# Mutating a minibinder against UspA

The target is UspA from Shewanella.

Target sequence: MDKQYILYPTDFSESSTHALQQALELAQKSHQKLRLLHVISRPYGDDITTEPHHEDNFGIVVANATEQQAHLAAYAKERINALLANLPPDQEIEIQIDQGNATSQILAEAAREDVAMVVIGCHHHAPFTHWLHPNVAAQVVNKAHCPVLVVR

Starting binder sequence: DDDYIEIEFRIRNPDEAKKFKDKLLKDPDSDEEFGKKNKNVKVYRKEDDGSVVPAAFVGRLDRKDPNFEKDWDDVIEYVLELLRKFLKLR

Folding the sequences together gives this model.
């Protein structure tokens, strides 16, 4: 089928984690695959590291940004492995880690031709420990062109 | 206490959302039929709040209900039915 994936974005919050079970059940019962998406925010933006002039401070900033991205990627992989640890080994899950704005990357992945639906968690509380906007689910619902299942 | 789970199946594209709503109205009230079979699931539709994205189905389940596991299975199957109907309209 052209629509073989259910997209599951996660920021590792409790609300995102609660939605994982629903996304898995849907994929299993529909004979579809799950695409787990996590988006790493960029710490400095694109223009901070591209200046051709060299300075000791400029080089230090570039090294710190690169090192922080590597730590965030490693942390993301550890969190994903923890999420998947209790799953049966025959669950087919594609893992994708993107960098950038969470809403923009989720919408880009949702627009792919092989995605049937997005399953996204939404918590009523403002999550003070999240680096993402608290309204990412609302933005995805309002802008995605495929169906969105919101789990609260 | 948050002893419930709530799901919303939503469609943004206004043309597809309108076609989907018109198709559901031509089918017998399937949300009402679902509610009759699953009396412990609160089923409703959100009213239009000025957004172009109406909810197609909202279901709320109490996690303490003795029938939660069965009702949850039925909600998941119903969501899949809605998805299949949506994909056929495309």
């Amino acid at each position: 089928m052209d629509k073989q994936y259910i997209l599951y974005p996660t920021d590792f919050s409790e609300s995102s984690t609660h939605a994982l079970q629903q996304a898995l059940e849907l994929a299993q019962k529909s004979h579809q695959k799950l695409r787990l998406l996590h988006v790493i925010s960029r710490p400095y933006g694109d223009d901070i590291t591209t200046e051709p002039h060299h300075e000791d401070n400029f080089g230090i900033v570039v090294a710190n940004a690169t090192e922080q991205q590597a730590h965030l990627a490693a942390y993301a992989k550890e969190r994903i492995n923890a999420l998947l640890a209790n799953l049966p080994p025959d669950q087919e899950i594609e893992i994708q880690i993107d960098q950038g704005n969470a809403t923009s990357q989720i919408l880009a992945e949702a627009a792919r031709e092989d995605v049937a639906m997005v399953v996204i968690g939404c918590h009523h509380h403002a999550p003070f420990t999240h680096w993402l906007h608290p309204n990412v689910a609302a933005q995805v619902v309002n802008k995605a062109h495929c169906p969105v299942l919101v789990v609260r | 206490d948050d002893d419930y789970i709530e799901i919303e199946f939503r469609i943004r594209n206004p043309d597809e959302a309108k076609k989907f709503k018109d198709k559901l109205l031509k089918d017998p009230d399937s949300d009402e039929e679902f509610g009759k079979k699953n009396k412990n699931v609160k089923v409703y539709r959100k009213e239009d709040d000025g957004s172009v994205v109406p909810a197609a189905f909202v279901g709320r389940l109490d996690r303490k209900d003795p029938n939660f596991e069965k009702d949850w299975d039925d909600v998941i199957e119903y969501v899949l039915e809605l998805l299949r109907k949506f994909l056929k309209l495309r």

Every structure and binding change described here is a computational prediction, not an experimental observation.

## Mutant 1: R10->Y, V53->M, D73->S, L87->D

In the binder's first strand, R10 touches target V141 and pairs its backbone with target V148. D73, in the third helix, forms a salt bridge with target K29 but lies near the like-charged target E25. Of the binder's loop residues, L87 touches target K3 and V53 has no lasting contact.

Predicted affinity increases, making this the best design so far. Y10 keeps the old contacts and adds target V150, while S73 hydrogen-bonds to both E25 and K29. Neither M53 nor D87 engages the target. Extra nonpolar contact and less repulsion may both help, but no single mutation can be credited.

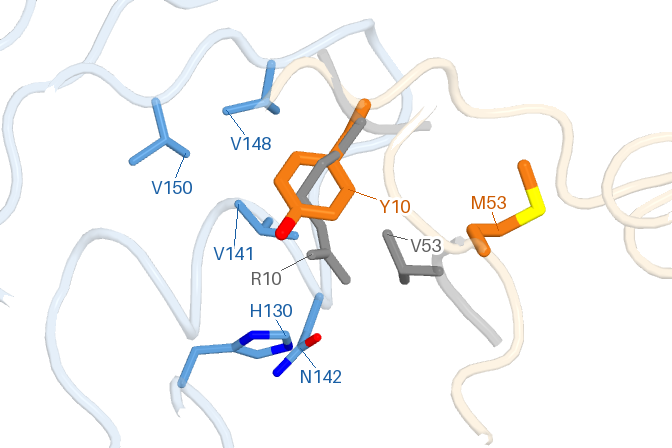
R10->Y and V53->M, with old side chains in gray, new ones in orange, and target residues including V141, V148 and V150 in blue. Only one of the repeated predictions is pictured each time, with dashes for its possible hydrogen bonds; only those that persist from model to model count as bonds in the text.

## Mutant 2: R45->M

Binder R45 lies in a loop and makes no consistent target contact. The mutant is predicted to be a much weaker binder than the best design so far and is dropped. M45 makes no contact either, and one lost contact, between binder F9 and target V148, hardly explains so large a change.

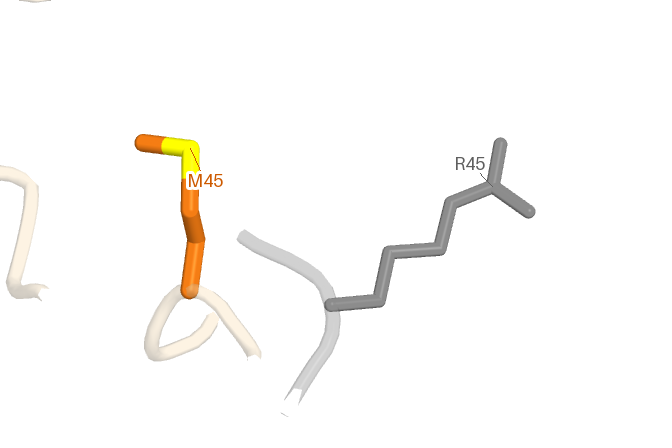
R45->M, with the old binder laid onto the new pose.

## Mutant 3: S51->N

S51 is another binder loop residue without a partner on the target. With S51->N, binding holds steady, per the model, and S51 stays. N51 is also off the interface, which probably makes one small polar side chain as acceptable as the other.

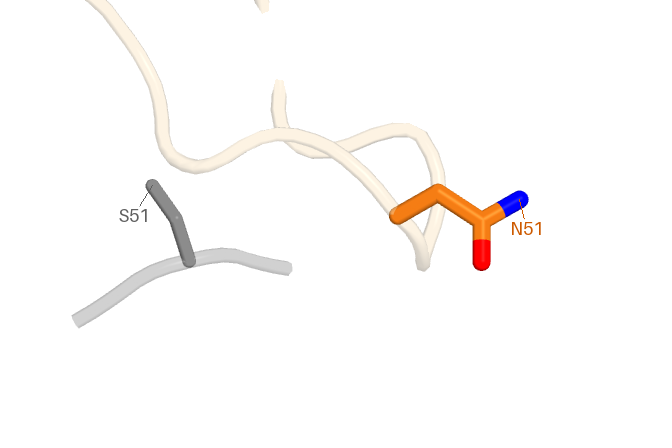
S51->N, with the old binder superimposed on the new pose.

## Mutant 4: F86->Y

F86, in the binder's third helix, touches target P147 in the starting design but no longer does after mutant 1. Under F86->Y, predicted binding is better, and this becomes the best design so far. Y86 gains no lasting contact, so the interface offers no explanation. Its hydroxyl may simply suit a partly exposed position.

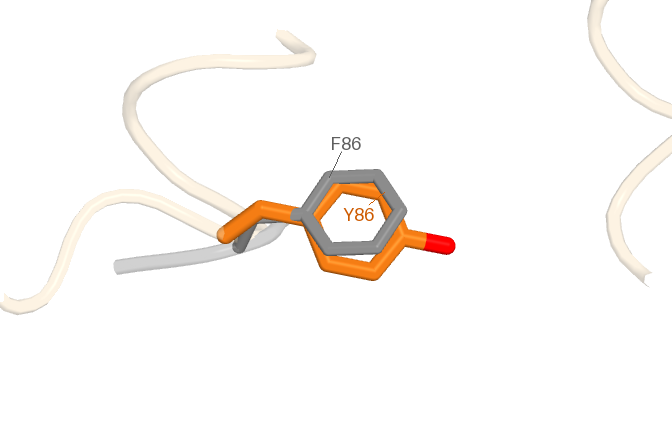
F86->Y, with no target residue near enough to be drawn.

## Mutant 5: I7->L

I7, in the binder's first strand, rests against target L149 and V151. The mutant's computed affinity decreases sharply, so I7 stays. L7 holds V151 but loses L149, and binder R12 lets go of target A144 and H145. Leucine matches isoleucine in size but branches farther from the backbone, which likely suits both the strand and this patch less well.

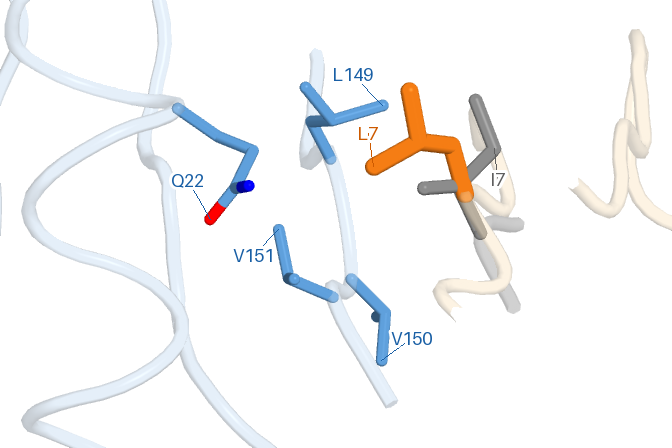
I7->L beside target Q22, L149, V150 and V151.

## Mutant 6: I5->V, I7->L, F9->M, I11->A

On the binder's first strand, I7 contacts target L149 and V151, and F9 covers target M117, P147 and L149. Binder I5 only grazes target Q22, V151 and R152, as binder I11 does target P147.

The model rates this mutant far weaker than the best design so far, and it is discarded. M9 keeps only L149, V5 and L7 make glancing contacts, and A11 makes none. A looser hydrophobic fit is the likely cause, and I7->L is already costly alone.

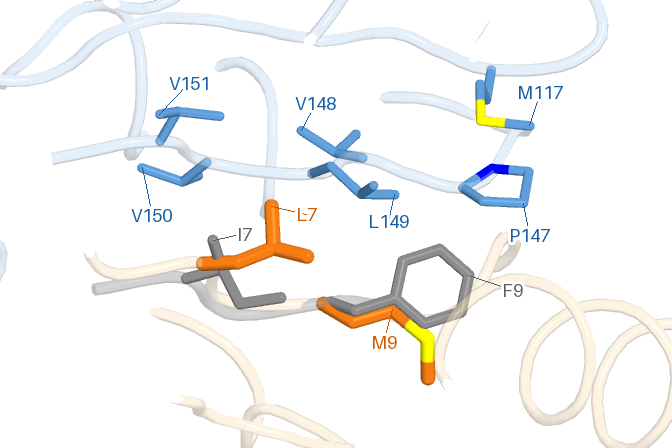
F9->M and I7->L with target M117 and P147 through V151.

## Mutant 7: I7->A, R12->Y, R63->E, R90->K

Besides strand residue I7, three binder loop arginines change. R12 hydrogen-bonds to the backbone of target V141 and A144 and lies against target H145 and C146. R63 hydrogen-bonds to target H18, and R90 sits near the positively charged target K3.

Binding drops, per the model, and the mutations are not kept. The binder repositions, Y12 loses the arginine's contacts, and A7, E63 and K90 only skim the target. Alanine is probably too short for the L149 patch, and tyrosine cannot reproduce arginine's array of hydrogen-bond donors, though their effects are not separated.

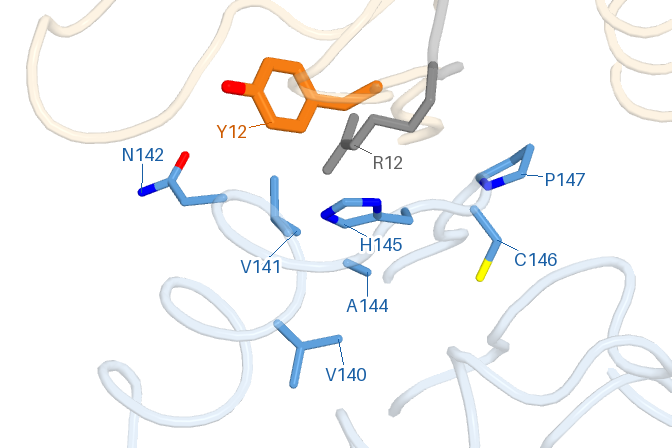
R12->Y near target residues including V141, A144, H145 and C146.

## Mutant 8: Y4->F, E8->D, I11->V, L80->I

Binder strand residue E8 pairs with the backbone of target V150 and forms a salt bridge with target R152. L80, in the third helix, contacts target L26, K29 and S30. Binder Y4 and I11 brush target R152 and P147, respectively.

Under these mutations, predicted binding is worse, and none is carried forward. D8 and I80 keep the same partners, F4 still brushes R152, and V11 disengages. Binder I76 loses target K29, but other contacts form, leaving the cause unclear.

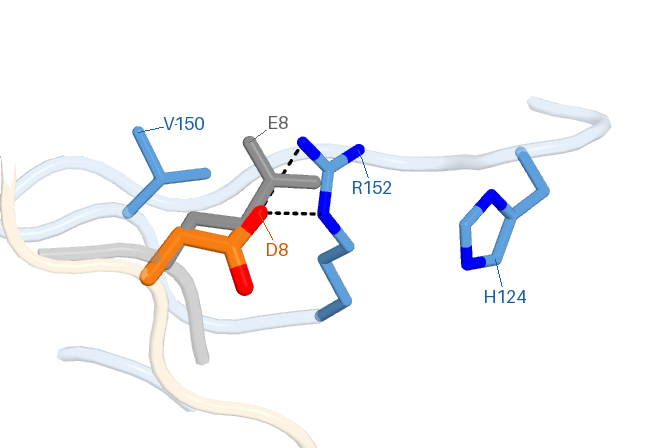
E8->D with target H124, V150 and R152.

## Mutant 9: D1->S, Y10->L, W72->H, R90->Q

Binder Y10 lies on target V141 and V150. W72, in the third helix, leans on target Q22 and hydrogen-bonds to target E25. At the binder's ends, D1 is free and R90 is near target K3.

Predicted affinity is maintained, and the best design so far stands. In an altered pose, L10 keeps V141 and the backbone pairing but loses V150. H72 hydrogen-bonds to Q22 and touches E25, while S1 and Q90 have no partners. These positions may be tolerant, or gains and losses may cancel.

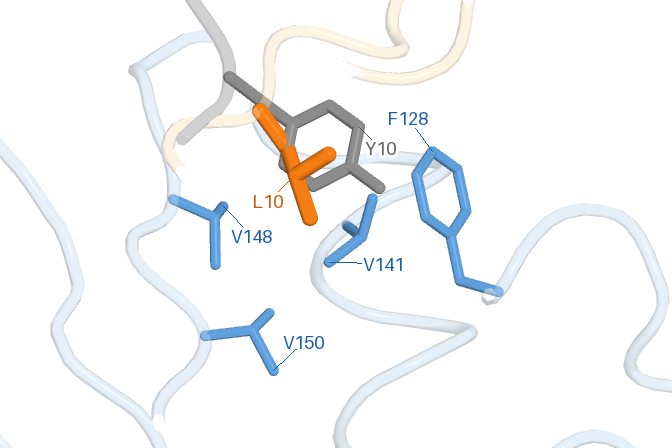
Y10->L with target F128, V141, V148 and V150.

## Mutant 10: V41->R

V41 occupies a binder loop outside the interface. The mutant is computed to be a weaker binder than the best design so far and is set aside. R41 does not engage the target, yet the binder settles differently: I7 loses target V151, and R12 loses its bond to target A144. The effect is presumably indirect.

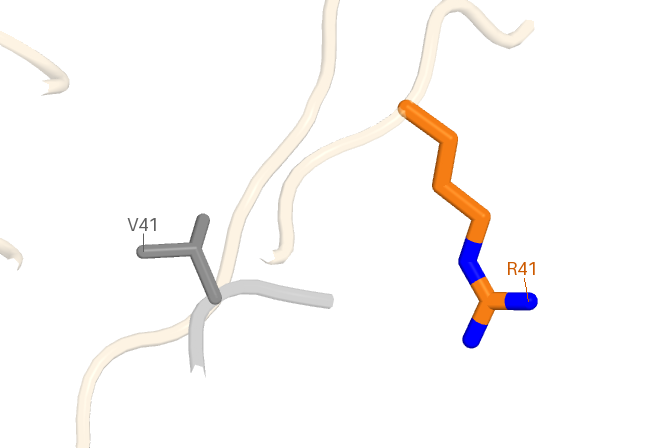
V41->R, with the old binder overlaid on the new pose.

## Mutant 11: Y10->F, R12->Y, E77->Y, L89->S

Binder Y10 touches target V141 and V150, and R12 grips the target loop around A144. E77, in the third helix, forms a salt bridge with target K29, and binder loop residue L89 grazes target H145.

Binding falls steeply, per the model, so the mutant is dropped. F10 preserves the tyrosine's contacts, but Y12 retains only H145, and S89 touches nothing. Y77 meets K29 without a salt bridge, and binder S73 also loses its bond to that lysine. The missing polar interactions are plausible causes.

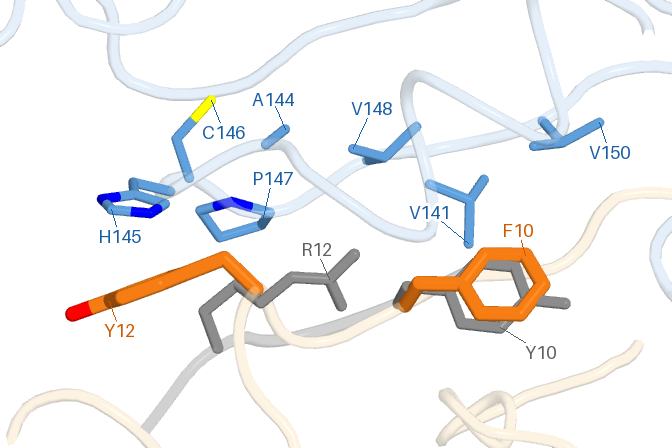
R12->Y and Y10->F with target residues including V141, A144, H145 and V150.

## Mutant 12: I7->Y, E8->K, L80->K, D87->M

Binder I7 sits on target L149 and V151, E8 pairs its charge with target R152, and L80 nestles against target L26, K29 and S30. Binder D87 just reaches target P147.

Under these mutations, predicted binding is far worse, and none is kept. The model cannot place the binder reliably, so new contacts cannot be read. Plausibly, K8 repels R152, K80 brings a positive charge against L26 and K29, and Y7 crowds its patch.

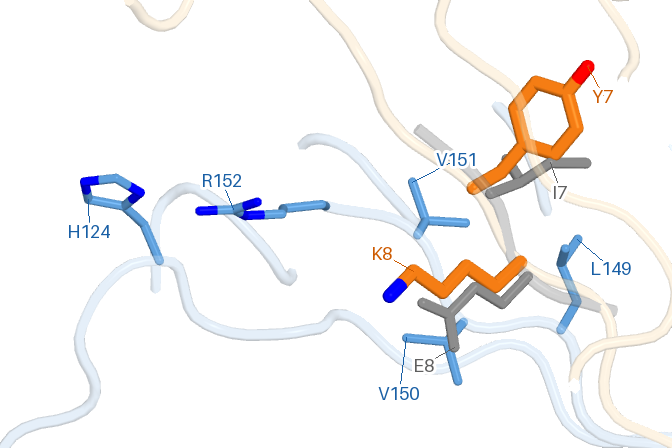
E8->K and I7->Y with target H124 and L149 through R152.

## Mutant 13: F9->W, Y10->F, S73->Y, E77->D

In the binder's strand, F9 covers target M117, P147 and L149, and Y10 touches target V141 and V150. In its third helix, S73 and E77 both hold target K29.

Modelled affinity decreases greatly, and the mutant is discarded. W9 loses M117, and Y73 trades the hydrogen bond to K29 for contact with target E25. F10 keeps its contacts and D77 keeps the salt bridge. The added bulk at positions 9 and 73 is the likelier problem, though neither is tested alone.

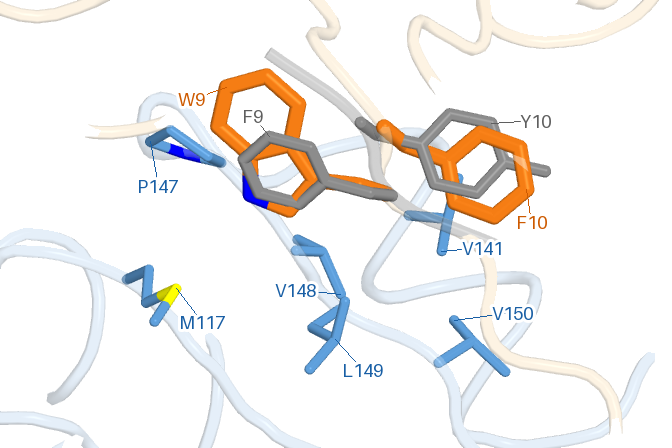
Y10->F and F9->W with target M117, V141 and P147 through V150.

## Mutant 14: R45->M

This loop mutation is now made in the binder carrying Y86, where R45 still has no target partner. The result is predicted to bind much more weakly than the best design so far, so R45 stays. M45 remains off the interface, and the third helix even gains contacts, so contacts do not explain the loss. R45 may instead support the binder's own fold.

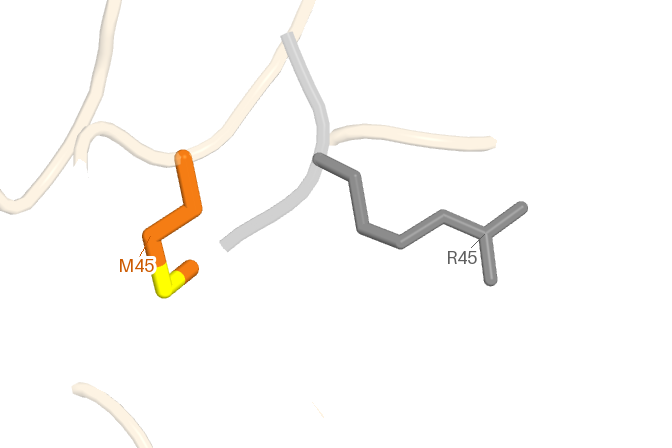
R45->M, with no target residue close enough to appear.

## Mutant 15: K46->P

The neighboring binder loop residue, K46, has no persistent target contact. With K46->P, binding drops sharply, per the model, and the mutation is rejected. P46 makes no contact either, while binder R12 loses its bond to target A144. Proline restricts the backbone and lacks an amide hydrogen, so it may distort the loop.

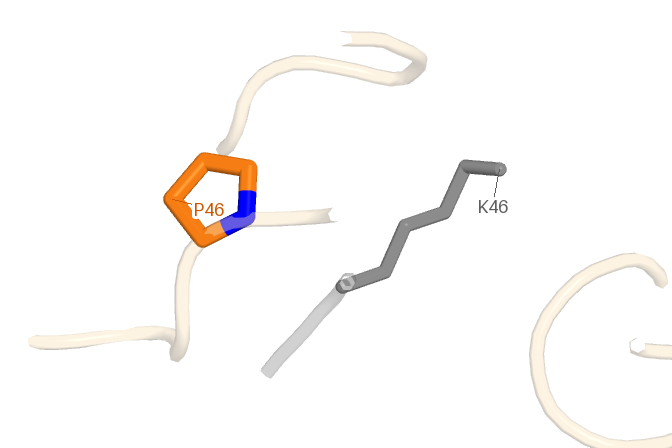
K46->P, with the old binder laid onto the new pose.

## Mutant 16: E8->G

Binder E8 holds target V150 through its backbone and target R152 through its charge. Under E8->G, computed binding is worse, so E8 stays. G8 keeps the backbone bond but loses the salt bridge, and the binder moves, with E6 now bridging to R152. That replacement apparently falls short, perhaps because glycine also makes the strand more flexible.

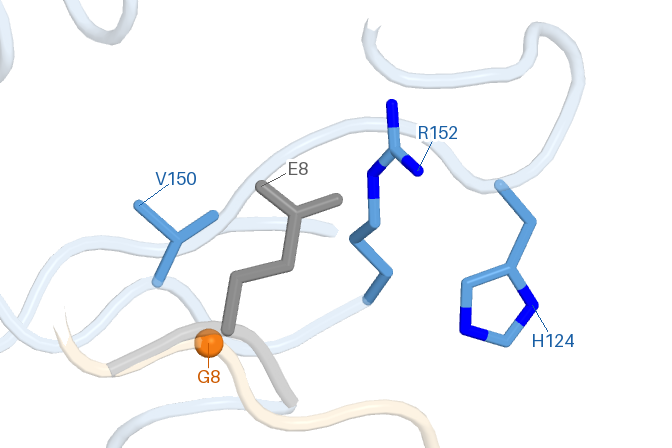
E8->G beside target H124, V150 and R152.

## Mutant 17: F9->I, K19->L, E33->I, R90->Q

Binder F9 spans target M117, P147 and L149, and R90 lies near target K3. K19 and E33, in the binder's first and second helices, are outside the interface.

Predicted affinity decreases steeply, and the mutant is not kept. I9 reaches only L149, binder I7 loses target V151, and L19, I33 and Q90 have no target partners. Losing the ring probably matters, although the two new hydrophobic residues on the helices could also contribute.

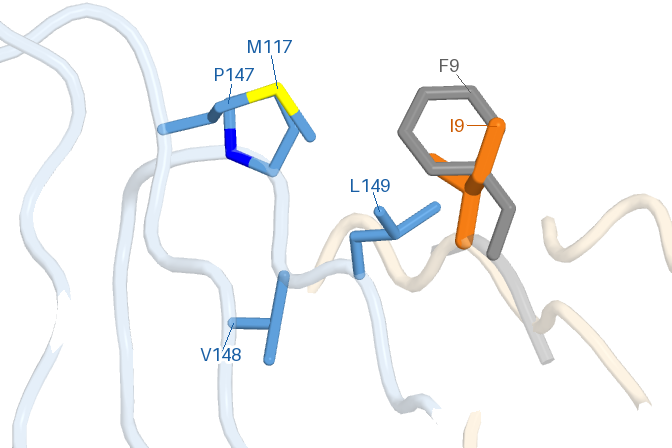
F9->I with target M117, P147, V148 and L149.

## The final design and what UspA wants

The best design overall is mutant 4, which carries R10->Y, V53->M, D73->S and L87->D from mutant 1, plus F86->Y. It is predicted to bind better than the starting design, with a confidently modelled interface.

Final binder sequence: DDDYIEIEFYIRNPDEAKKFKDKLLKDPDSDEEFGKKNKNVKVYRKEDDGSVMPAAFVGRLDRKDPNFEKDWSDVIEYVLELLRKYDKLR

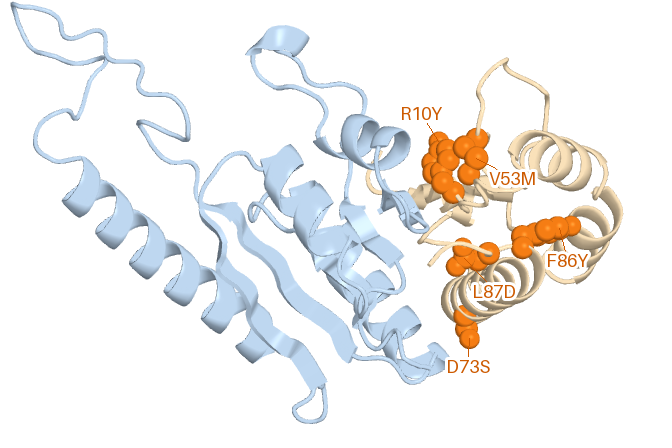
The final complex, with the target in pale blue, the binder in pale orange, and side chains that differ from the start as orange spheres.

The predictions favor a binder strand whose positions 6, 8 and 10 pair with the backbone of target R152, V150 and V148. Between them, isoleucine at 7 and phenylalanine at 9 cover the target's hydrophobic M117, P147, L149 and V151. Every mutant altering either fares worse, although only I7->L is tested alone. Glutamate is favored at binder position 8, facing target R152. Position 10 seems more permissive: tyrosine covers target V141 and V150, but a mutant containing leucine holds level.

Beyond the strand, the predictions favor arginine at binder position 12, donating hydrogen bonds to the backbone of target V141 and A144. The third helix offers hydrophobic I76 and L80 to target L26, a small polar S73 and an acidic E77 to target K29, and the ring of W72 to target Q22 and E25. Tyrosine is preferred to phenylalanine at 86, without a direct contact to explain it.

The model argues against reshaping binder positions 7 and 9, removing or reversing the charge at 8, and putting tyrosine at 12. It also disfavors V41->R, R45->M and K46->P, so a loop residue that makes no target contact is not necessarily free to change.